Engineer: The target is a chemoreceptor zinc-binding domain-containing protein from Gammaproteobacteria: MSESAFFLRRMNDHIQYLGKLKATLEDKGDFQGSDHHSCKLGQWLDSDGPAQSSAISGEARRIFDSILEPHEQFHQASQHALDCKKIGDKSGMEEAMTEMFKLSARLVDILMKLDTMSH

The starting nanobody is: EVQLVESGGGLVQPGGSLTLSCAASGSISKIRYSAWYRQAPGKKRELVAGITRAGRTYYMDSVKGRFTISRDNAKNSVYLQMNSLRAEDTAVYYCAATTGGFSLKIYWGQGTLVTVSS

In silico complex, binder last:
């Protein structure tokens, strides 16, 4: 494992989270989700992420900080999708899933940019 | 839309080697990130290795130094070279890929079985 691969590791954590959540929403899994502080990406954002990003540059730290809002918004959309599923609101679930995947694309883009900047 | 086809699995002795291949088919234009996952009987699926379009790699600790992930951008193919195989590497191996754009799309192959048995 590369010592400077922490952004890729966090990206993989998010992709796995999204895949497990999607499986649950499609009745192919039992993953219940978590709040934005409890997932692996969220734990890293709350702990080592700030220092690791600042060590690269001030610009990297600003880009890192831009993860926080869309990450929280992702967890809000994912919880909404799960809630809609529980009450049989298929239209609401599909709209929330659309937002989840849009926000995930943004999160992955940011993490990949940070990885490029770290090398 | 995009189909991933794994190949190269099989039966191999401990200490042996295998190369897994994952080819994307269809009219895909870009794979931003590719990964190999594995699932052993009774266990959860776990990430084995990943590679970005730019060639940055990631490995789980237990395979680092033994496995090598690579990609051929012209063929939209990803490979996993597995050396020094151990019984605990026995699993169904799955290729996964993500594509960029407006929305994140994740594609999974159907898996290829690797059995490491003395």
């Amino acid at each position: 494992m590369s010592e400077s691969a922490f952004f890729l590791r966090r990206m993989n954590d998010h992709i796995q989270y999204l895949g497990k959540l999607k499986a649950t929403l499609e009745d192919k899994g039992d993953f219940q989700g978590s709040d934005h502080h409890s997932c692996k990406l969220g734990q890293w954002l709350d702990s080592d992420g700030p220092a690791q990003s600042s060590a690269i540059s001030g610009e990297a730290r600003r880009i890192f900080d831009s993860i926080l809002e869309p990450h929280e918004q992702f967890h809000q959309a994912s919880q909404h999708a799960l809630d809609c599923k529980k009450i049989g609101d298929k239209s609401g679930m599909e709209e929330a899933m659309t937002e989840m995947f849009k926000l995930s694309a943004r999160l992955v883009d940011i993490l990949m940019k940070l990885d490029t900047m770290s090398h | 839309e995009v189909q991933l086809v794994e190949s190269g699995g099989g039966l191999v002795q401990p200490g042996g080697s295998l190369t897994l291949s994952c080819a994307a088919s269809g009219s895909i234009s870009k794979i931003r990130y590719s990964a190999w996952y594995r699932q052993a009987p009774g266990k959860k699926r776990e990430l084995v290795a990943g590679i970005t379009r730019a060639g940055r790699t990631y490995y789980m600790d237990s395979v680092k130094g033994r496995f090598t992930i690579s990609r051929d951008n012209a063929k939209n193919s990803v490979y996993l070279q597995m050396n020094s195989l151990r019984a605990e590497d026995t699993a169904v191996y799955y290729c996964a890929a993500t594509t960029g754009g407006f929305s994140l799309k994740i594609y999974w192959g159907q898996g290829t079985l690797v059995t490491v048995s003395s």

Analyst: Every structure and binding effect here is computed, not measured.

Engineer: Numbering each chain sequentially, binder Arg32 in CDR1 salt-bridges target Asp109, while Arg56 in CDR2 pairs with target Asp115 and touches Leu8 and His119. Is binding preserved, improved or reduced following R32W+R56G?

Analyst: Predicted binding is greatly reduced, and no reliable pose emerges. Removing both charge pairs is the likely cause, though the swaps cannot be judged separately.

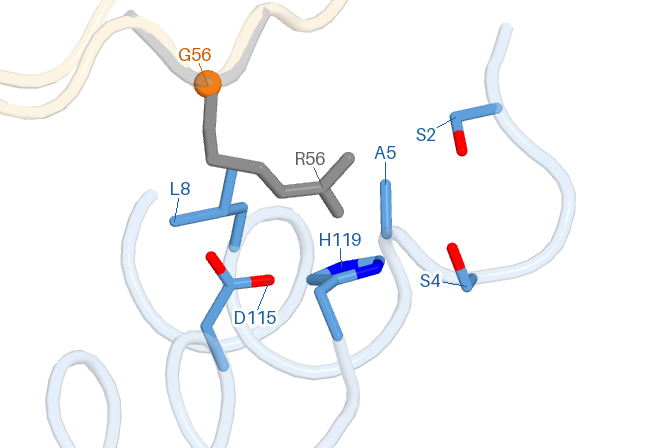
R56G is overlaid on the parent's pose near target Leu8, Asp115 and His119, with the old side chain gray, the new residue orange and target residues blue. Each close-up shows one of several predicted models, with close polar atoms joined by dashes; the discussion ignores those that don't recur across predictions.

Engineer: Binder Tyr58 rests against target Arg9, and binder Thr98 grazes target Ile15. Does Y58E+T98K leave affinity intact?

Analyst: No, predicted affinity drops sharply, with no dependable pose. Losing an aromatic surface or putting a charge beside hydrophobic Ile15 could each be costly.

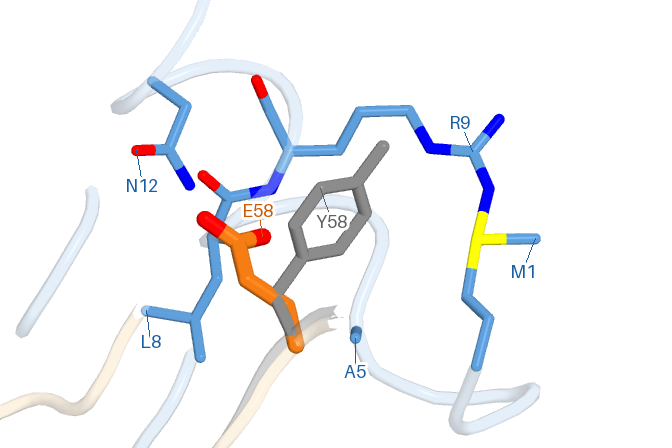
Y58E is overlaid on the parent's pose near target Leu8, Arg9 and Asn12.

Engineer: In CDR3, Phe102 lies against target Lys102, while Ser103 only brushes target Phe101, Lys102 and Ala105. Does F102L+S103Y weaken the binder's hold?

Analyst: No, the modelled hold becomes much firmer, and this variant becomes the parent. Leu102 keeps the lysine contact, and Tyr103 covers target Thr98, Phe101 and Lys102. Binder Asp61 also gains a salt bridge to target Arg9. The ring plausibly fills space that serine left empty, although either swap may contribute.

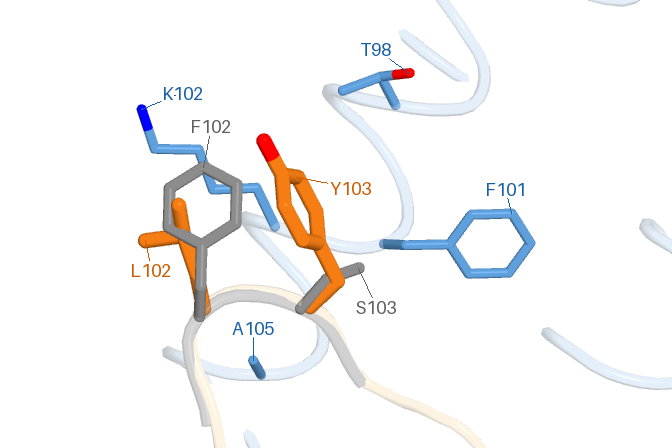
F102L+S103Y is shown with target Thr98, Phe101, Lys102 and Ala105.

Engineer: Binder Tyr103 now occupies that patch, and binder Ile106 meets target Ile15. Does Y103W+I106V improve affinity?

Analyst: No, computed affinity drops. Both new residues keep the same partners, so the contacts do not explain the loss. Tryptophan may simply fit less comfortably.

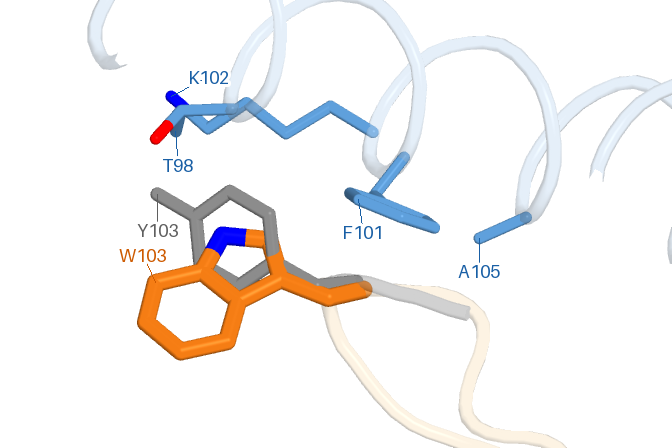
Y103W is shown with target Thr98, Phe101 and Lys102.

Engineer: Starting from those same parent contacts, is Y103L+I106V a tighter or looser binder?

Analyst: Neither; predicted affinity roughly matches the parent, which stays. Leu103 touches target Phe101 and Lys102 but not Thr98, and binder Asp61 loses its salt bridge. Since both variants share I106V, leucine appears to suit position 103 better than tryptophan.

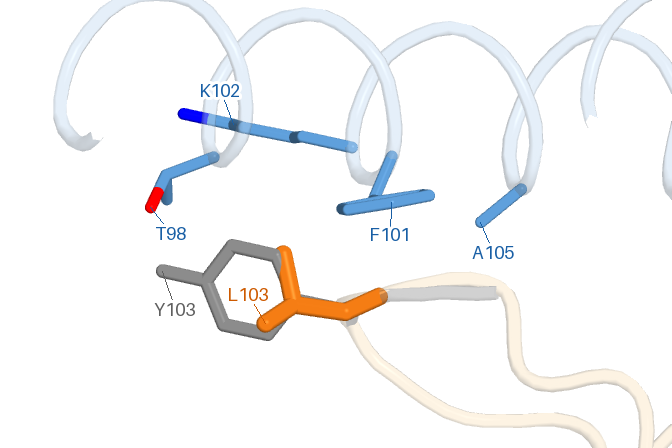
Y103L is shown with target Thr98, Phe101 and Lys102.

Engineer: Binder Tyr33 touches target Met11 and hydrogen-bonds to Asn12, while binder Thr98 scarcely reaches target Ile15. What happens to binding following Y33M+T98I?

Analyst: It is predicted to improve, and both swaps carry forward. Met33 keeps the Met11 contact, and Ile98 settles against Ile15, probably a better match for these nonpolar side chains. Binder Tyr37 now hydrogen-bonds to target Asn12, Tyr58 shifts from target Arg9 to Ala5, and the backbone of binder Tyr59 bonds to Arg9.

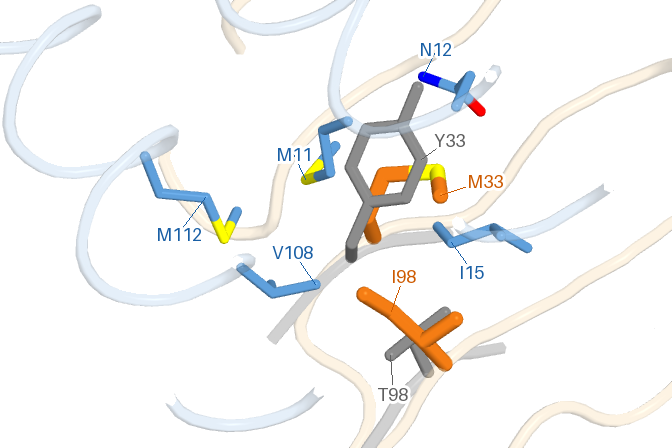
Y33M+T98I is shown with target Met11, Asn12 and Ile15.

Engineer: Binder Arg56 bonds to target Ser4 and Asp115, and Tyr103 still covers the patch around target Phe101. Does R56I+Y103F leave affinity intact?

Analyst: No, expected affinity falls steeply, and the pose is uncertain. Isoleucine cannot replace arginine's polar bonds, which seems the likelier problem, but tyrosine's hydroxyl is lost too.

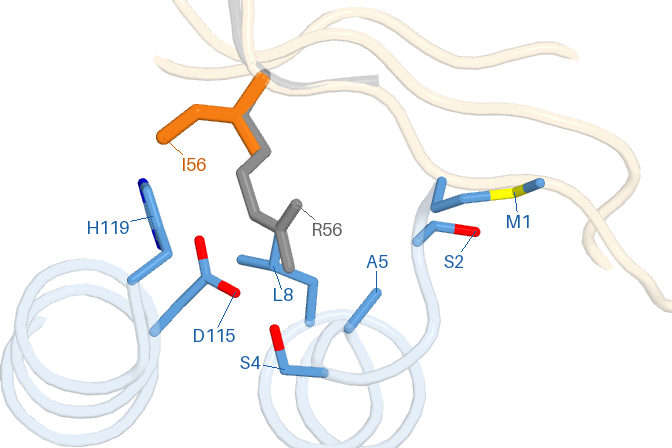
R56I is overlaid on the parent's pose near target Ser4, Asp115 and His119.

Engineer: Binder Gly101 skims target Ala105, and binder Leu102 leans on target Lys102. Does G101A+L102E reduce the hold?

Analyst: No, the predicted hold becomes firmer, making this the parent. Ala101 only grazes target Ala105 and Asp109, and Glu102 is similarly light on target Phe101, Lys102 and Ala105. Direct contacts explain little, though glutamate may benefit from the lysine's nearby positive charge.

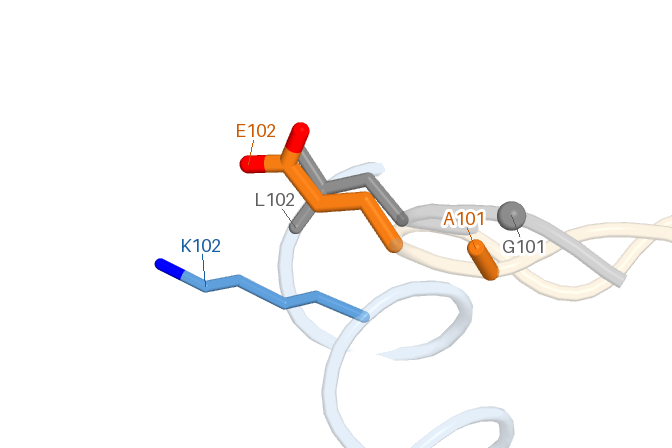
G101A+L102E is shown with target Lys102.

Engineer: Binder Arg56 now bonds to target Ser2 and Asp115 and lies against Leu8 and His119. Binder Ala101 has only those glancing contacts. Is R56V+A101L tighter or looser than the parent?

Analyst: Far looser in the prediction, without a trustworthy pose. Valine lacks arginine's reach and charge, and leucine might crowd the target helix.

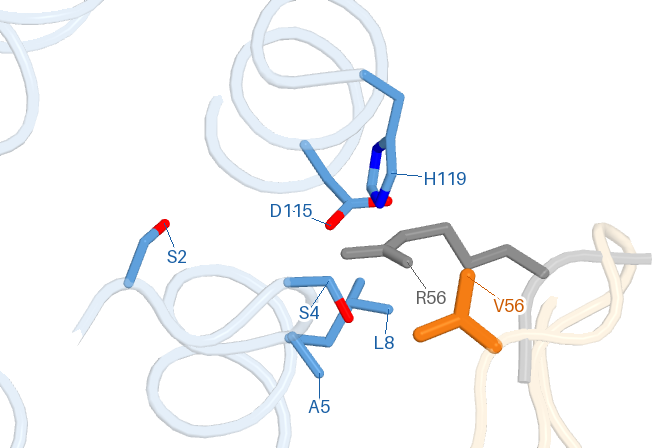
R56V is shown with target Ser2, Leu8, Asp115 and His119.

Engineer: Binder Ile106 sits against target Ile15 and Leu18, with Arg56 placed as before. Is binding preserved following R56V+I106Y?

Analyst: No, computed binding is greatly reduced, again with no clear pose. Tyrosine may be too bulky here, but the recurring valine swap points toward the lost bridge to target Asp115.

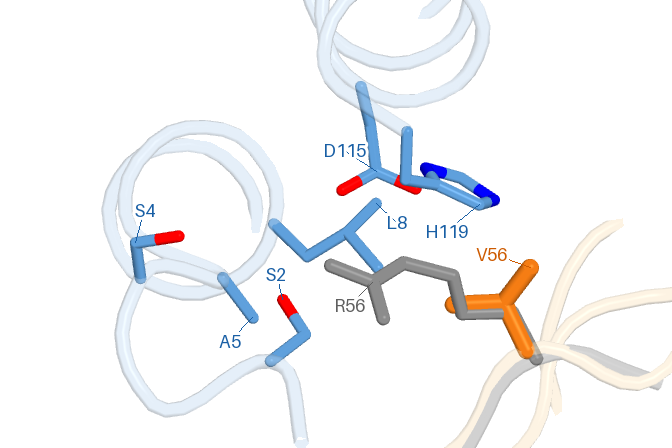
R56V is overlaid on the parent's pose near target Ser2, Asp115 and His119.

Engineer: Binder Arg32 and Arg56 pair with target Asp109 and Asp115, respectively. Does R32Y+R56K leave affinity intact?

Analyst: No, predicted affinity drops heavily. Tyr32 hydrogen-bonds to Asp109 and touches target Val108. Lys56 still bridges to Asp115 but loses target Ser2, Leu8 and His119, and binder Tyr58 lets go of target Asn12. Keeping a positive charge at 56 is apparently insufficient in this combination.

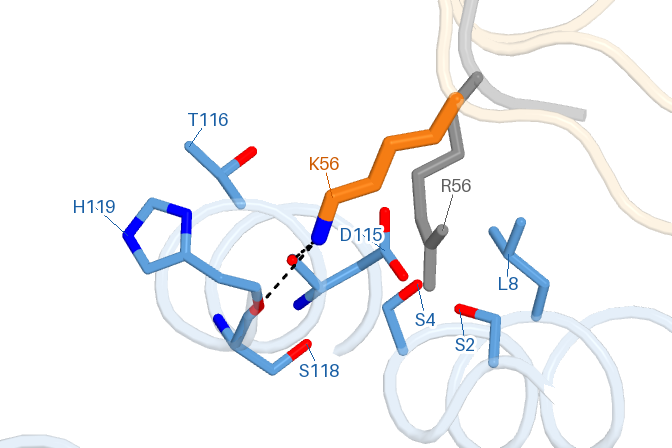
R56K is shown with target Ser4, Asp115 and Ser118.

Engineer: With binder Arg32 on target Asp109 and Tyr103 on the target's Phe101 patch, does R32E+Y103K weaken the hold?

Analyst: Yes, the modelled hold is much weaker. Glu32 merely brushes target Met112, while Lys103 retains target Phe101 and Lys102 but loses Thr98. Both swaps may bring like charges together: glutamate near Asp109 and lysine near Lys102.

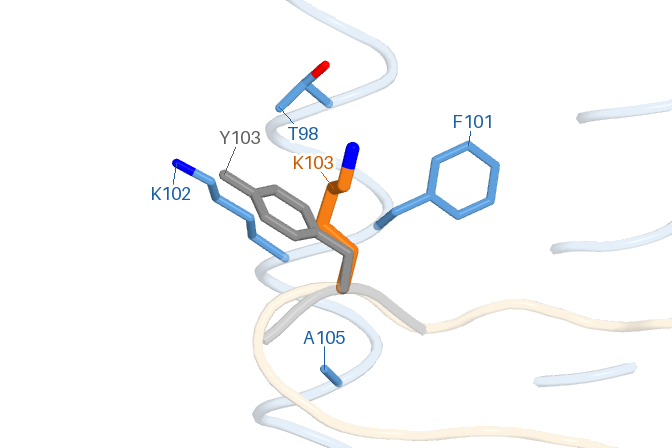
Y103K is shown with target Thr98, Phe101 and Lys102.

Engineer: Returning to the binder arginines that pair with target Asp109 and Asp115, does R32S+R56T improve affinity?

Analyst: No, computed affinity falls a long way. Ser32 hardly reaches target Met112, and Thr56 keeps only target His119. Short polar side chains seem unable to substitute for the two salt bridges.

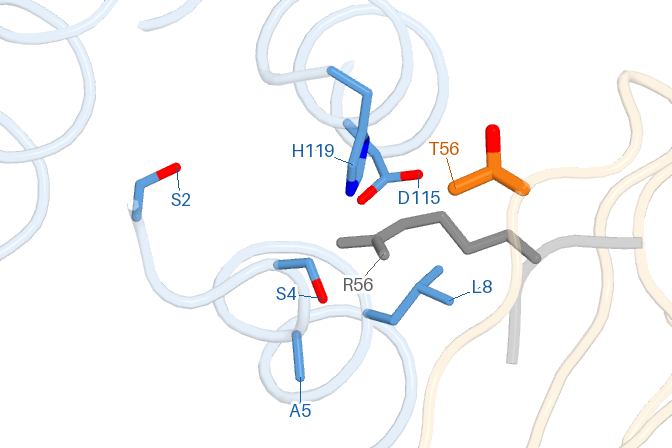
R56T is shown with target Leu8, Asp115 and His119.

Engineer: Binder Glu102 skirts the target's Phe101 patch, which Tyr103 covers. Is E102D+Y103W tighter or looser than the parent?

Analyst: It is predicted to be much looser. Asp102 makes only light contact, Trp103 keeps tyrosine's partners, and binder Ile106 loses target Leu18. Both variants with Trp103 fare poorly, suggesting its bulk disturbs the loop, though neither tests it alone.

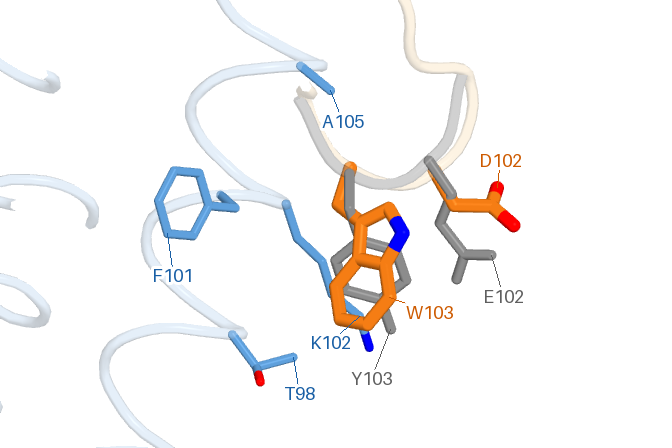
E102D+Y103W is shown with target Thr98, Phe101, Lys102 and Ala105.

Engineer: Binder Arg56 pairs with target Asp115, and Tyr103 spans target Thr98, Phe101 and Lys102. How does binding fare following R56N+Y103D?

Analyst: Expected binding is severely reduced, with no convincing pose. Asparagine cannot form the salt bridge, and aspartate is probably a poor partner for Phe101's ring.

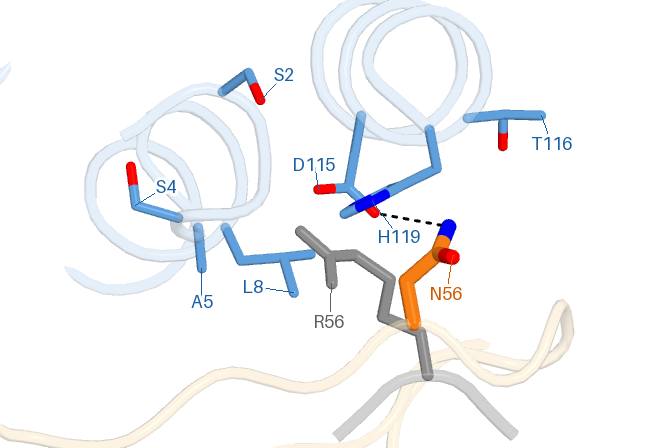
R56N is shown with target Ser2, Asp115 and His119.

Engineer: Binder Arg32 bridges to target Asp109, while Tyr58 touches target Ala5 and Leu8 and hydrogen-bonds to Asn12. Does R32T+Y58G leave affinity intact?

Analyst: No, predicted affinity drops sharply. Thr32 only grazes target Met112, and Gly58 scarcely meets Ala5 and Leu8. Losing a charge pair and a well-packed ring together likely accounts for it.

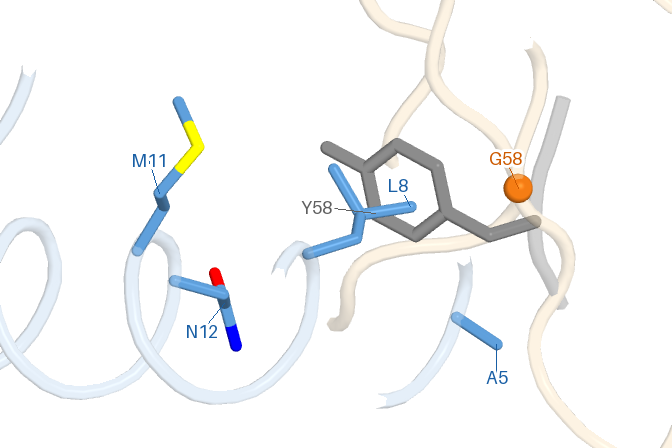
Y58G is shown with target Ala5, Leu8 and Asn12.

Engineer: Which design comes out best?

Analyst: The parent carrying Y33M+T98I+G101A+F102E+S103Y, which is predicted to bind far better than the start: EVQLVESGGGLVQPGGSLTLSCAASGSISKIRMSAWYRQAPGKKRELVAGITRAGRTYYMDSVKGRFTISRDNAKNSVYLQMNSLRAEDTAVYYCAAITGAEYLKIYWGQGTLVTVSS

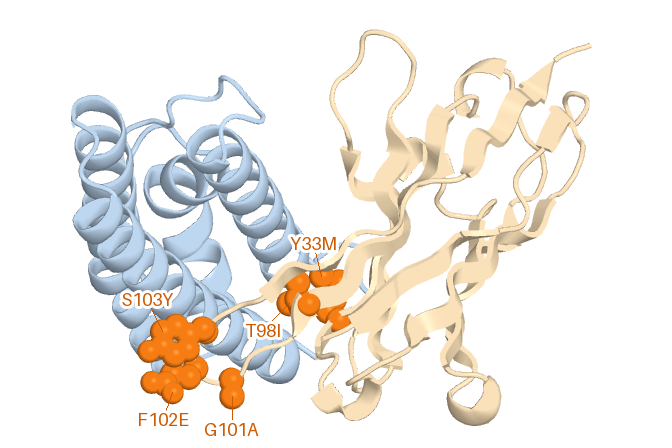
The final complex shows the target in pale blue and the binder in pale orange, with side chains that differ from the start as orange spheres.

Engineer: What does this target want from a binder?

Analyst: The predictions favor arginines at binder positions 32 and 56, facing target Asp109 and Asp115, and tyrosines at 37 and 58 bonding to target Asn12. They favor nonpolar binder residues Met33, Ile98 and Ile106 along target Met11, Ile15 and Leu18. Binder Tyr103 covers target Phe101, with leucine apparently tolerated instead, while binder Leu104 makes a backbone hydrogen bond to that same residue. Binder Ala101 and Glu102 are favored together at the edge.

Because the swaps come in pairs, individual preferences remain inferences. Still, the predictions argue against replacing either arginine, removing the ring at 58, or putting tryptophan or a charged side chain at 103.